Designing an antibody against a streptococcal N-acetyltransferase

A tryptophan sits in a loop of this Streptococcus N-acetyltransferase, among acidic and hydrophobic neighbors. The site continues from that loop across several strands. Every structure and binding outcome here comes from computation, and none has been measured.

Target sequence: MFDDLPEWFGIPESTKEYIDTAGNQICLLAKDSQDYIGFMSLIETSEGFEIDCMGVLKSYQNQGIGSLMMDTLKEFARQKEKTALLVKTLSEAYPSSEYAKTRAFYEKMGFIKSRYLDIWGEELPCLEMSCQF

Starting antibody Fv: VH: EVQLVESGGGLVQPGGSLRLSCAASGFKIRKNDIHWVRQAPGKGLEWVAYINPKEGDTDYADSVKGRFTISADTSKNTAYLQMNSLRAEDTAVYYCSRVPPYSRQLYDAVYWGQGTLVTVSS VL: DIQMTQSPSSLSASVGDRVTITCRASQAVIFFLAWYQQKPGKAPKLLIYAAFTLKSGVPSRFSGSGSGTDFTLTISSLQPEDFATYYCQSYYSYWTFGQGTKVEIK

Predicted structure:
């Protein structure tokens, strides 16, 4: 089952897409040999994909794994003839060094701030970021 | 400050009913999923039900389906668990918990109340 | 429905020991697995979510690993405050908890 998800390392033709029809999710995985070290879960939209959740194993952080997963996602999106990627995260109004790093990562990957949303209430200020291509 | 306060627990006879309340402050329940989780004495955690008050979506564990009803009053910022046809095995501490909906990235925002005890005994 | 099976159900350990607890899901939960710590009379406390992401403020001796159906919580050097019961939990679609693992002092 998990083998249906795209593997980021060396799998251009053997995408391991996890096909889960609940919530229309596709997940991209990063592997180091036999070990999964990162993931990116997706929600398909008419114009593209929304990144639902992303993680990289702590011991592999700051080694470019996130950037490689993002490049894979962009290529996958282009193959599906999509024009946009979206993500929702906490805005700068929420004081958190962890979420600041998250926003900085998305900015580095070509995302720009798109909208401030009230979907999580004032205590969890939502920022939508987007990447057009 | 985020708080969840459960109330309404107590002693009830088998076949009886109770209504539990989960009063929220520091956030709006309409913008969150609210879950009930119970723990029988000396036992583990068991998920019971959830509600998304904005969309009205609910679901229940098989063990309580048909007997329990989760609801929310967004004007009072309170979720409820109506428990009917109570059985001895429903004896537990009942916790409510909240998490932002549709945001697995924000699971670290999960918050738990301190629980209310329900005892079903003759 | 997804069933979560923890192993072991209990263990005895000394301060400083490395402790490993495993959790198996009956169906893939991808990375949407959390680990909780619970002490008697208290609500569960989140330690780890997304299989391996440490919640802010949780000591670095806690770590999570695994994916799909098989997951592990590791405490690298057990401390006196770590004697508690630990639960894995899927939040892939419904919330489902493992039966718990009690970590006791040897």
């Amino acid at each position: 089952m998990f083998d249906d998800l795209p593997e980021w390392f060396g799998i251009p033709e053997s995408t391991k897409e996890y096909i889960d029809t609940a919530g229309n999710q596709i997940c991209l995985l990063a592997k180091d040999s036999q070990d999964y070290i990162g993931f990116m879960s997706l929600i398909e939209t008419s114009e593209g994909f929304e990144i639902d959740c992303m993680g990289v194993l702590k011991s592999y952080q700051n080694q470019g794994i996130g950037s490689l997963m993002m490049d894979t996602l962009k290529e996958f999106a282009r193959q599906k003839e999509k024009t946009a990627l979206l993500v929702k995260t906490l805005s700068e109004a929420y004081p958190s060094s962890e979420y600041a790093k998250t926003r900085a990562f998305y900015e580095k990957m070509g995302f720009i701030k798109s909208r401030y949303l009230d979907i999580w209430g004032e205590e969890l200020p939502c920022l939508e970021m987007s990447c057009q291509f | 400050e985020v708080q969840l306060v459960e109330s309404g627990g107590g002693l009830v006879q088998p076949g009886g009913s109770l209504r539990l309340s989960c009063a929220a402050s520091g956030f709006k329940i309409r913008k969150n999923d609210i879950h009930w989780v119970r723990q029988a004495p000396g036992k583990g955690l068991e998920w019971v039900a959830y509600i998304n008050p904005k969309e009205g979506d609910t679901d229940y564990a098989d063990s309580v389906k048909g007997r329990f009803t989760i609801s929310a009053d967004t004007s009072k910022n309170t979720a409820y668990l109506q428990m009917n046809s109570l059985r001895a095995e429903d004896t537990a501490v009942y916790y409510c918990s909240r998490v932002p909906p549709y945001s697995r990235q924000l699971y670290d925002a999960v918050y738990w109340g301190q629980g209310t005890l329900v005892t079903v005994s003759s | 429905d997804i069933q979560m099976t923890q192993s072991p159900s209990s263990l005895s350990a000394s301060v400083g020991d490395r402790v490993t607890i495993t959790c198996r899901a009956s169906q893939a939960v991808i990375f949407f697995l959390a680990w909780y710590q619970q002490k008697p009379g208290k609500a569960p406390k989140l330690l780890i979510y997304a299989a391996f992401t440490l919640k802010s403020g949780v000591p670095s001796r806690f770590s999570g690993s695994g994916s799909g159906t098989d997951f592990t919580l590791t405490i690298s050097s057990l401390q006196p405050e770590d004697f508690a019961t630990y639960y894995c939990q899927s939040y892939y679609s419904y919330w489902t908890f493992g039966q718990g693992t009690k970590v006791e002092i040897k």

HC and LC mark the antibody's heavy and light chains, and residues without a prefix belong to the target. Numbering is sequential along each chain. At the start, the HC loops meet W120 and its neighbors and reach D52 and Y99, while LC phenylalanines gather around F39. Each mutant is made from, and compared with, the best design so far.

What happens with HC S103G and LC F52S? The mutant ranks about the same, so neither mutation is kept. Glycine in CDR-H3 gives up the contact with W120, and serine in CDR-L2 only grazes L57 and K58, where phenylalanine covered F39 and G55 to L57. The pose shifts, and new contacts such as HC R104 against F39 may compensate.

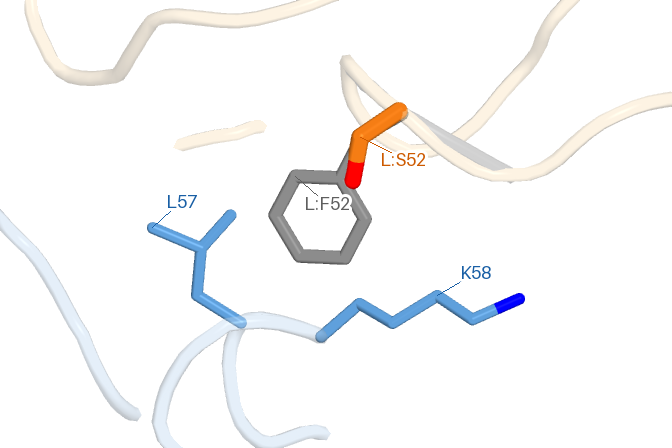
LC F52S near L57 and K58, with the old binder laid onto the new pose, the old side chain gray, the new one orange and target residues blue. Each close-up shows one of several predicted models, with close polar atoms joined by dashes; the discussion ignores those that don't recur across predictions.

How do HC P100E and LC F31I fare? They are expected to hurt greatly, and no reliable pose emerges. HC P100 in CDR-H3 lay against W120 and L124, and LC F31 in CDR-L1 against F2, L29 and F39. Either a charge or a smaller, branched side chain could disturb such hydrophobic contacts.

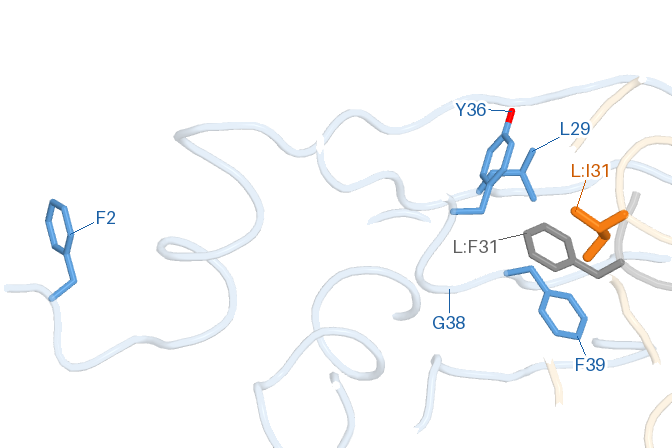
LC F31I with F2, L29, Y36 and F39.

What about HC K31R with LC F31T? This mutant ranks far worse, with no dependable pose. The CDR-H1 lysine formed a salt bridge with D118 and a hydrogen bond to its backbone. Arginine preserves the charge, so suspicion falls more on the small, polar threonine replacing a ring among hydrophobic residues.

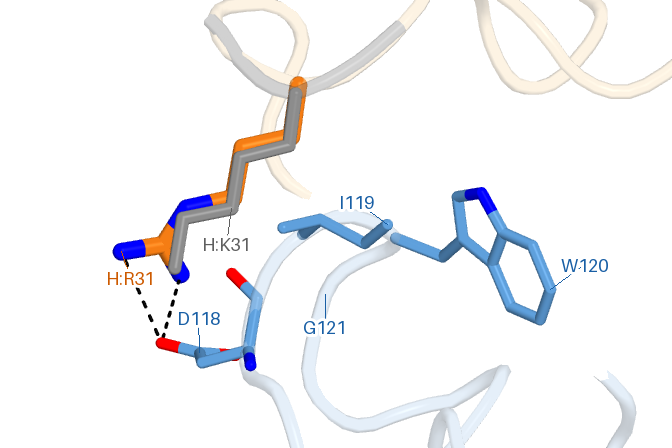
HC K31R with D118, I119, W120 and G121.

What follows from HC R98Y and LC Y92F? The pair is computed to be very unfavorable, and its pose is uncertain. Tyrosine cannot reproduce the salt bridge from HC R98, at the base of CDR-H3, to E123. Phenylalanine lacks the hydroxyl of LC Y92, the CDR-L3 residue that hydrogen-bonded to D20.

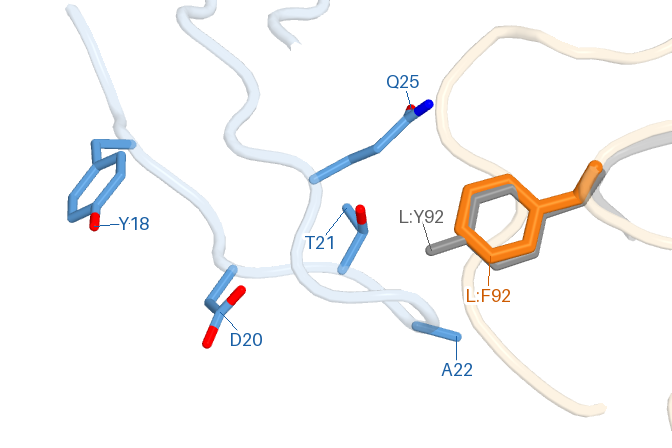
LC Y92F with D20, T21, A22 and Q25.

How does HC D108A with LC A28Q compare? It ranks far worse and cannot be placed reliably. Alanine removes the CDR-H3 carboxylate that hydrogen-bonded to Y99. LC A28 in CDR-L1 only brushed M1 and F2, making the lost bond the likelier cause.

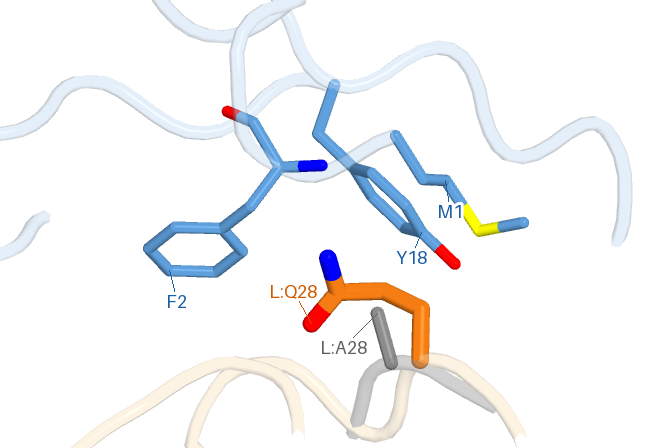
LC A28Q near M1 and F2, with the mutant laid onto the earlier design's pose.

What do HC F27W and LC F52Y do? Together they are expected to hurt badly. The CDR-H1 tryptophan hardly reaches E123, on which phenylalanine rested. The tyrosine keeps V56 and L57 but loses F39 and G55, perhaps because its hydroxyl fits poorly there. HC Q105 also trades its backbone hydrogen-bond partner, M54, for K88.

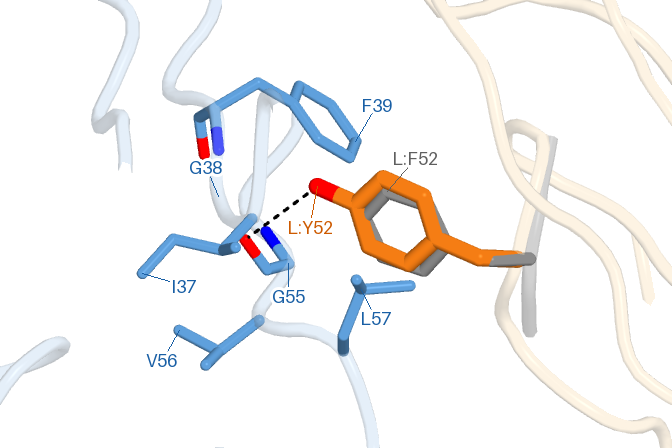
LC F52Y with F39, G55, V56 and L57.

Where do HC F27R and HC K31W leave the design? It ranks worse. The new arginine forms a salt bridge with E123, but HC R98 loses its own. Tryptophan lies along I119 to G121 without the lysine's bonds to D118, so the loop's acidic residues seem less well paired overall.

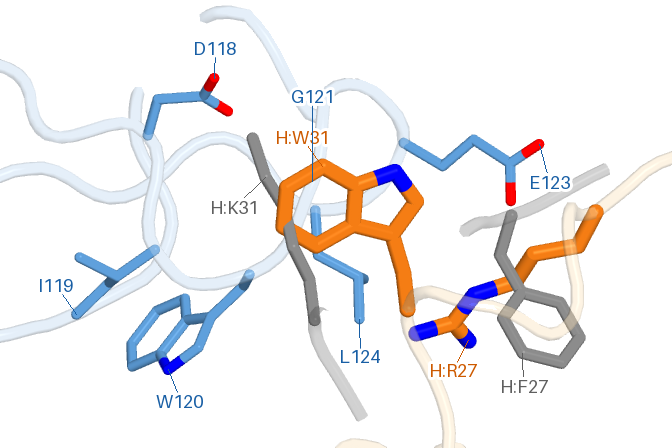
HC F27R and HC K31W with the loop from D118 to L124.

What is the effect of LC I30F and LC T53N? They are computed to be favorable, and this mutant becomes the best design so far. In CDR-L2, asparagine hydrogen-bonds to the M54 backbone, where threonine had no lasting contact. The CDR-L1 phenylalanine gives up isoleucine's contacts with F2 and C27 and finds no stable partner. HC Q105 gains a backbone-to-backbone hydrogen bond with D52, so added bonds to the strand may explain the gain.

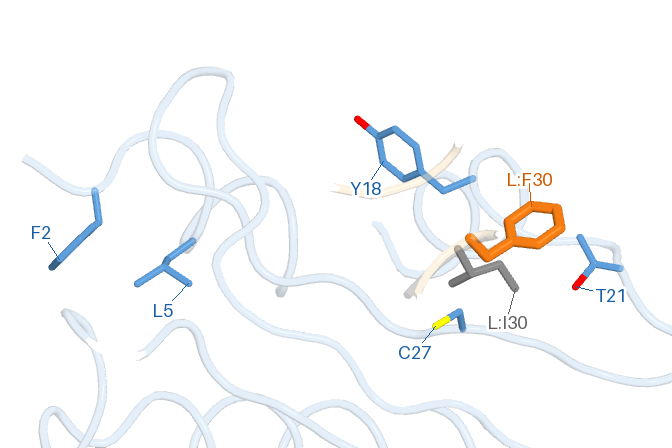
LC I30F with F2, Y18, T21 and C27.

How do HC A109L and LC F32Y perform? This mutant ranks worse. Leucine in CDR-H3 touches L124 just as alanine did, while the CDR-L1 tyrosine exchanges contact with C53 for hydrogen bonds to Q25 and S41. HC R104 loses its backbone bond and packing with D52, which may outweigh those additions.

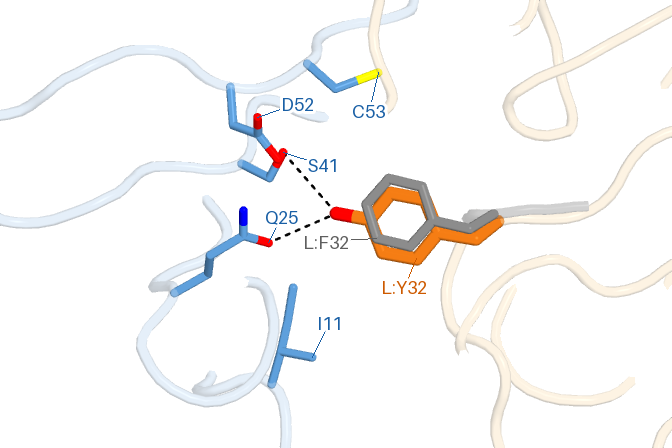
LC F32Y with Q25, S41, D52 and C53.

And HC A109L paired with HC K31Y? The combination is expected to hurt. Tyrosine covers I119 to G121 but drops the bonds to D118, and leucine again finds only L124. The HC R98 salt bridge and the HC P100 contact with W120 also disappear, suggesting that extra bulk unsettles the fit against this loop.

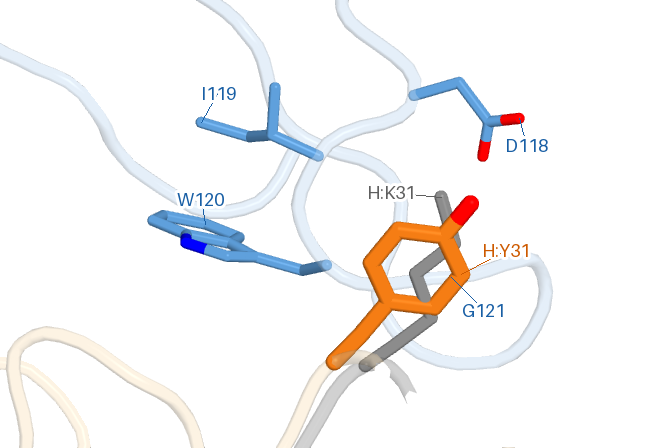
HC K31Y with D118, I119, W120 and G121.

What comes of HC R98P and HC Y102P? The result is computed to be very unfavorable, with no trustworthy pose. The charge that paired with E123 is gone. HC Y102 only skimmed D52, I119 and W120, but prolines restrict the backbone and could reshape CDR-H3.

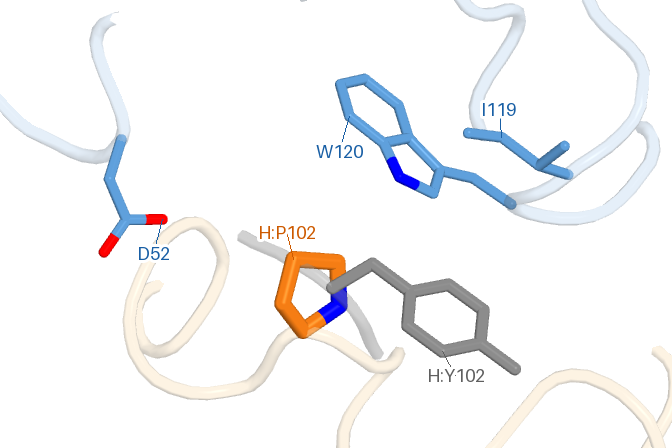
HC Y102P with D52, I119 and W120.

How does HC Q105L fare alongside LC F32Y? It ranks worse. Leucine at this CDR-H3 position keeps the backbone bond to D52 and the contact with C53, but has no amide to bond with the M54 backbone. The tyrosine's hydrogen bonds to S41 and D52 apparently do not make up the difference.

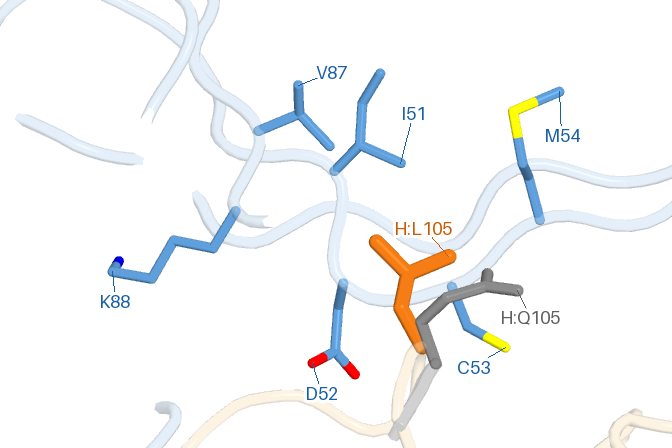
HC Q105L with D52, C53 and M54.

What about HC D108Y and LC F52Y? They are expected to hurt severely, and the pose becomes unreliable. HC D108 bonded to and rested on Y99, while LC F52 fitted against I37 to F39 and G55 to L57. Each mutation alters a position changed in an earlier large setback, so either could be responsible.

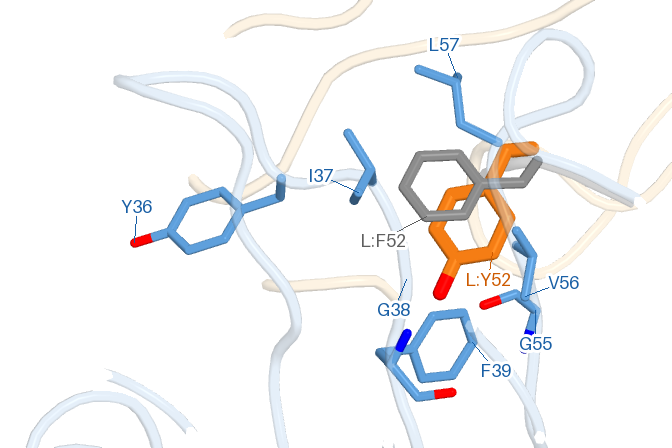
LC F52Y near F39, V56 and L57, with the mutant laid onto the earlier design's pose.

What happens with HC Y102G and LC F31W? The mutant ranks far worse. Tryptophan retains C27, L29 and F39 but loses Y36, and glycine gives up only glancing contacts. These small changes do not explain so large a drop, though glycine might loosen CDR-H3.

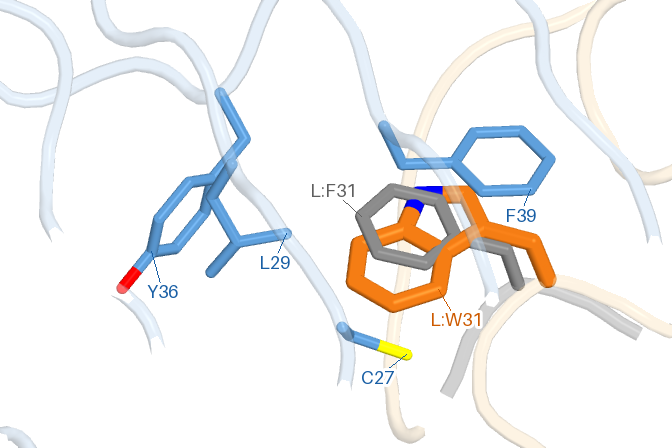
LC F31W with C27, L29, Y36 and F39.

How does LC F32Y do with LC Y92G? This pair is expected to help, and the mutant becomes the best design so far. LC Y32 leaves C53 to lie against Q25 and hydrogen-bond with Q25 and S41, while HC R104 loses its own bond to Q25. LC Y92 had been only grazing A22, and glycine makes no lasting contact. Since LC F32Y appeared in mutants that ranked worse, its partner seems to matter, and removing the nearby ring may give it room.

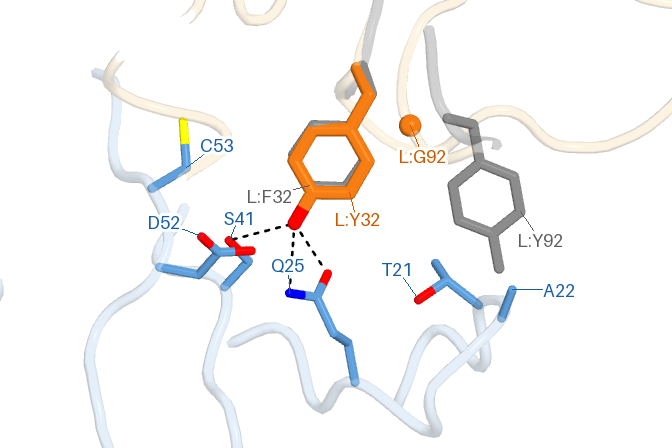
LC F32Y and LC Y92G with A22, Q25, S41 and C53.

What do HC N32E and HC R104P bring? They are computed to be strongly unfavorable, with no reliable pose. HC R104 in CDR-H3 held D52 through both a salt bridge and a backbone hydrogen bond, and proline has neither the charge nor a backbone NH. Glutamate, replacing a CDR-H1 asparagine that brushed W120, adds negative charge near an acidic loop.

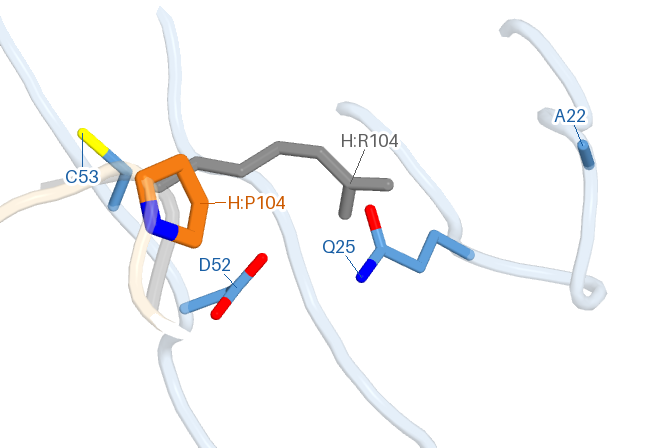
HC R104P with Q25, D52 and C53.

Where does HC R30S with HC K31Y land? It ranks about the same and is not carried forward. Neither residue at HC position 30 in CDR-H1 holds the target. This time the tyrosine hydrogen-bonds to D118 and lies along D118 to G121, so the lysine's salt bridge appears replaceable. That points toward HC A109L in the earlier pairing, without proving it.

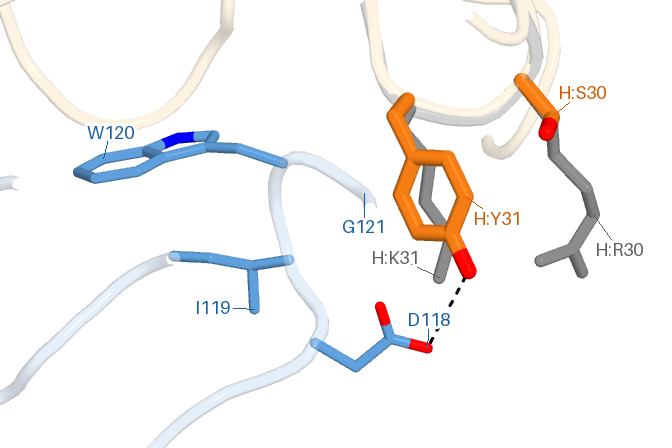
HC R30S and HC K31Y with D118, I119, W120 and G121.

The best design overall carries LC I30F, F32Y, T53N and Y92G with an unchanged HC. It ranks far better than the start, and its predicted interface is confident, with LC F30 now resting on I19 and D20.

Final design: VH: EVQLVESGGGLVQPGGSLRLSCAASGFKIRKNDIHWVRQAPGKGLEWVAYINPKEGDTDYADSVKGRFTISADTSKNTAYLQMNSLRAEDTAVYYCSRVPPYSRQLYDAVYWGQGTLVTVSS VL: DIQMTQSPSSLSASVGDRVTITCRASQAVFFYLAWYQQKPGKAPKLLIYAAFNLKSGVPSRFSGSGSGTDFTLTISSLQPEDFATYYCQSYGSYWTFGQGTKVEIK

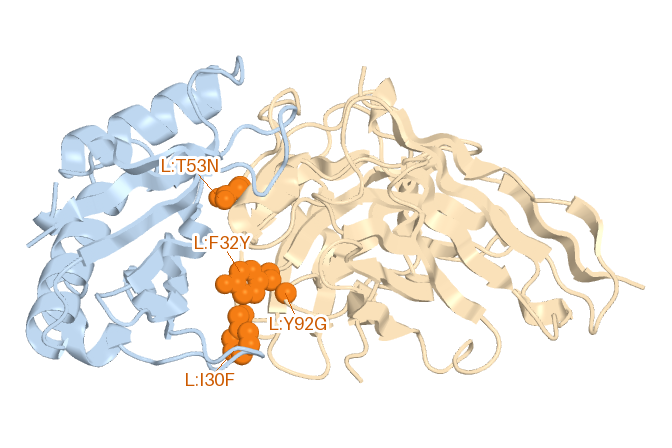
The final complex, with the target pale blue, the binder pale orange and side chains that differ from the start as orange spheres.

What does this target want from a binder? The predictions favor positive charges at HC R98 and HC R104, facing E123 and D52, and a hydrogen-bonding partner for D118 at HC position 31, either lysine or tyrosine. Around W120 and L124 they favor the nonpolar HC P100, L106 and A109, with the last kept small. HC D108 supplies a carboxylate for Y99.

Along the strands, the predictions favor amides at HC Q105 and LC N53 for the M54 backbone, and tyrosine at LC position 32 for Q25 and S41, together with glycine at LC position 92. Phenylalanines at LC positions 31 and 52 cover the hydrophobic surface around F39, although serine at 52 is tolerated in a shifted pose.

The predictions argue against replacing LC F31, putting tyrosine at LC position 52, enlarging HC A109, adding prolines to CDR-H3, or removing the charges of HC R98, R104 and D108. Because mutations always come in pairs here, each single-position preference remains an inference.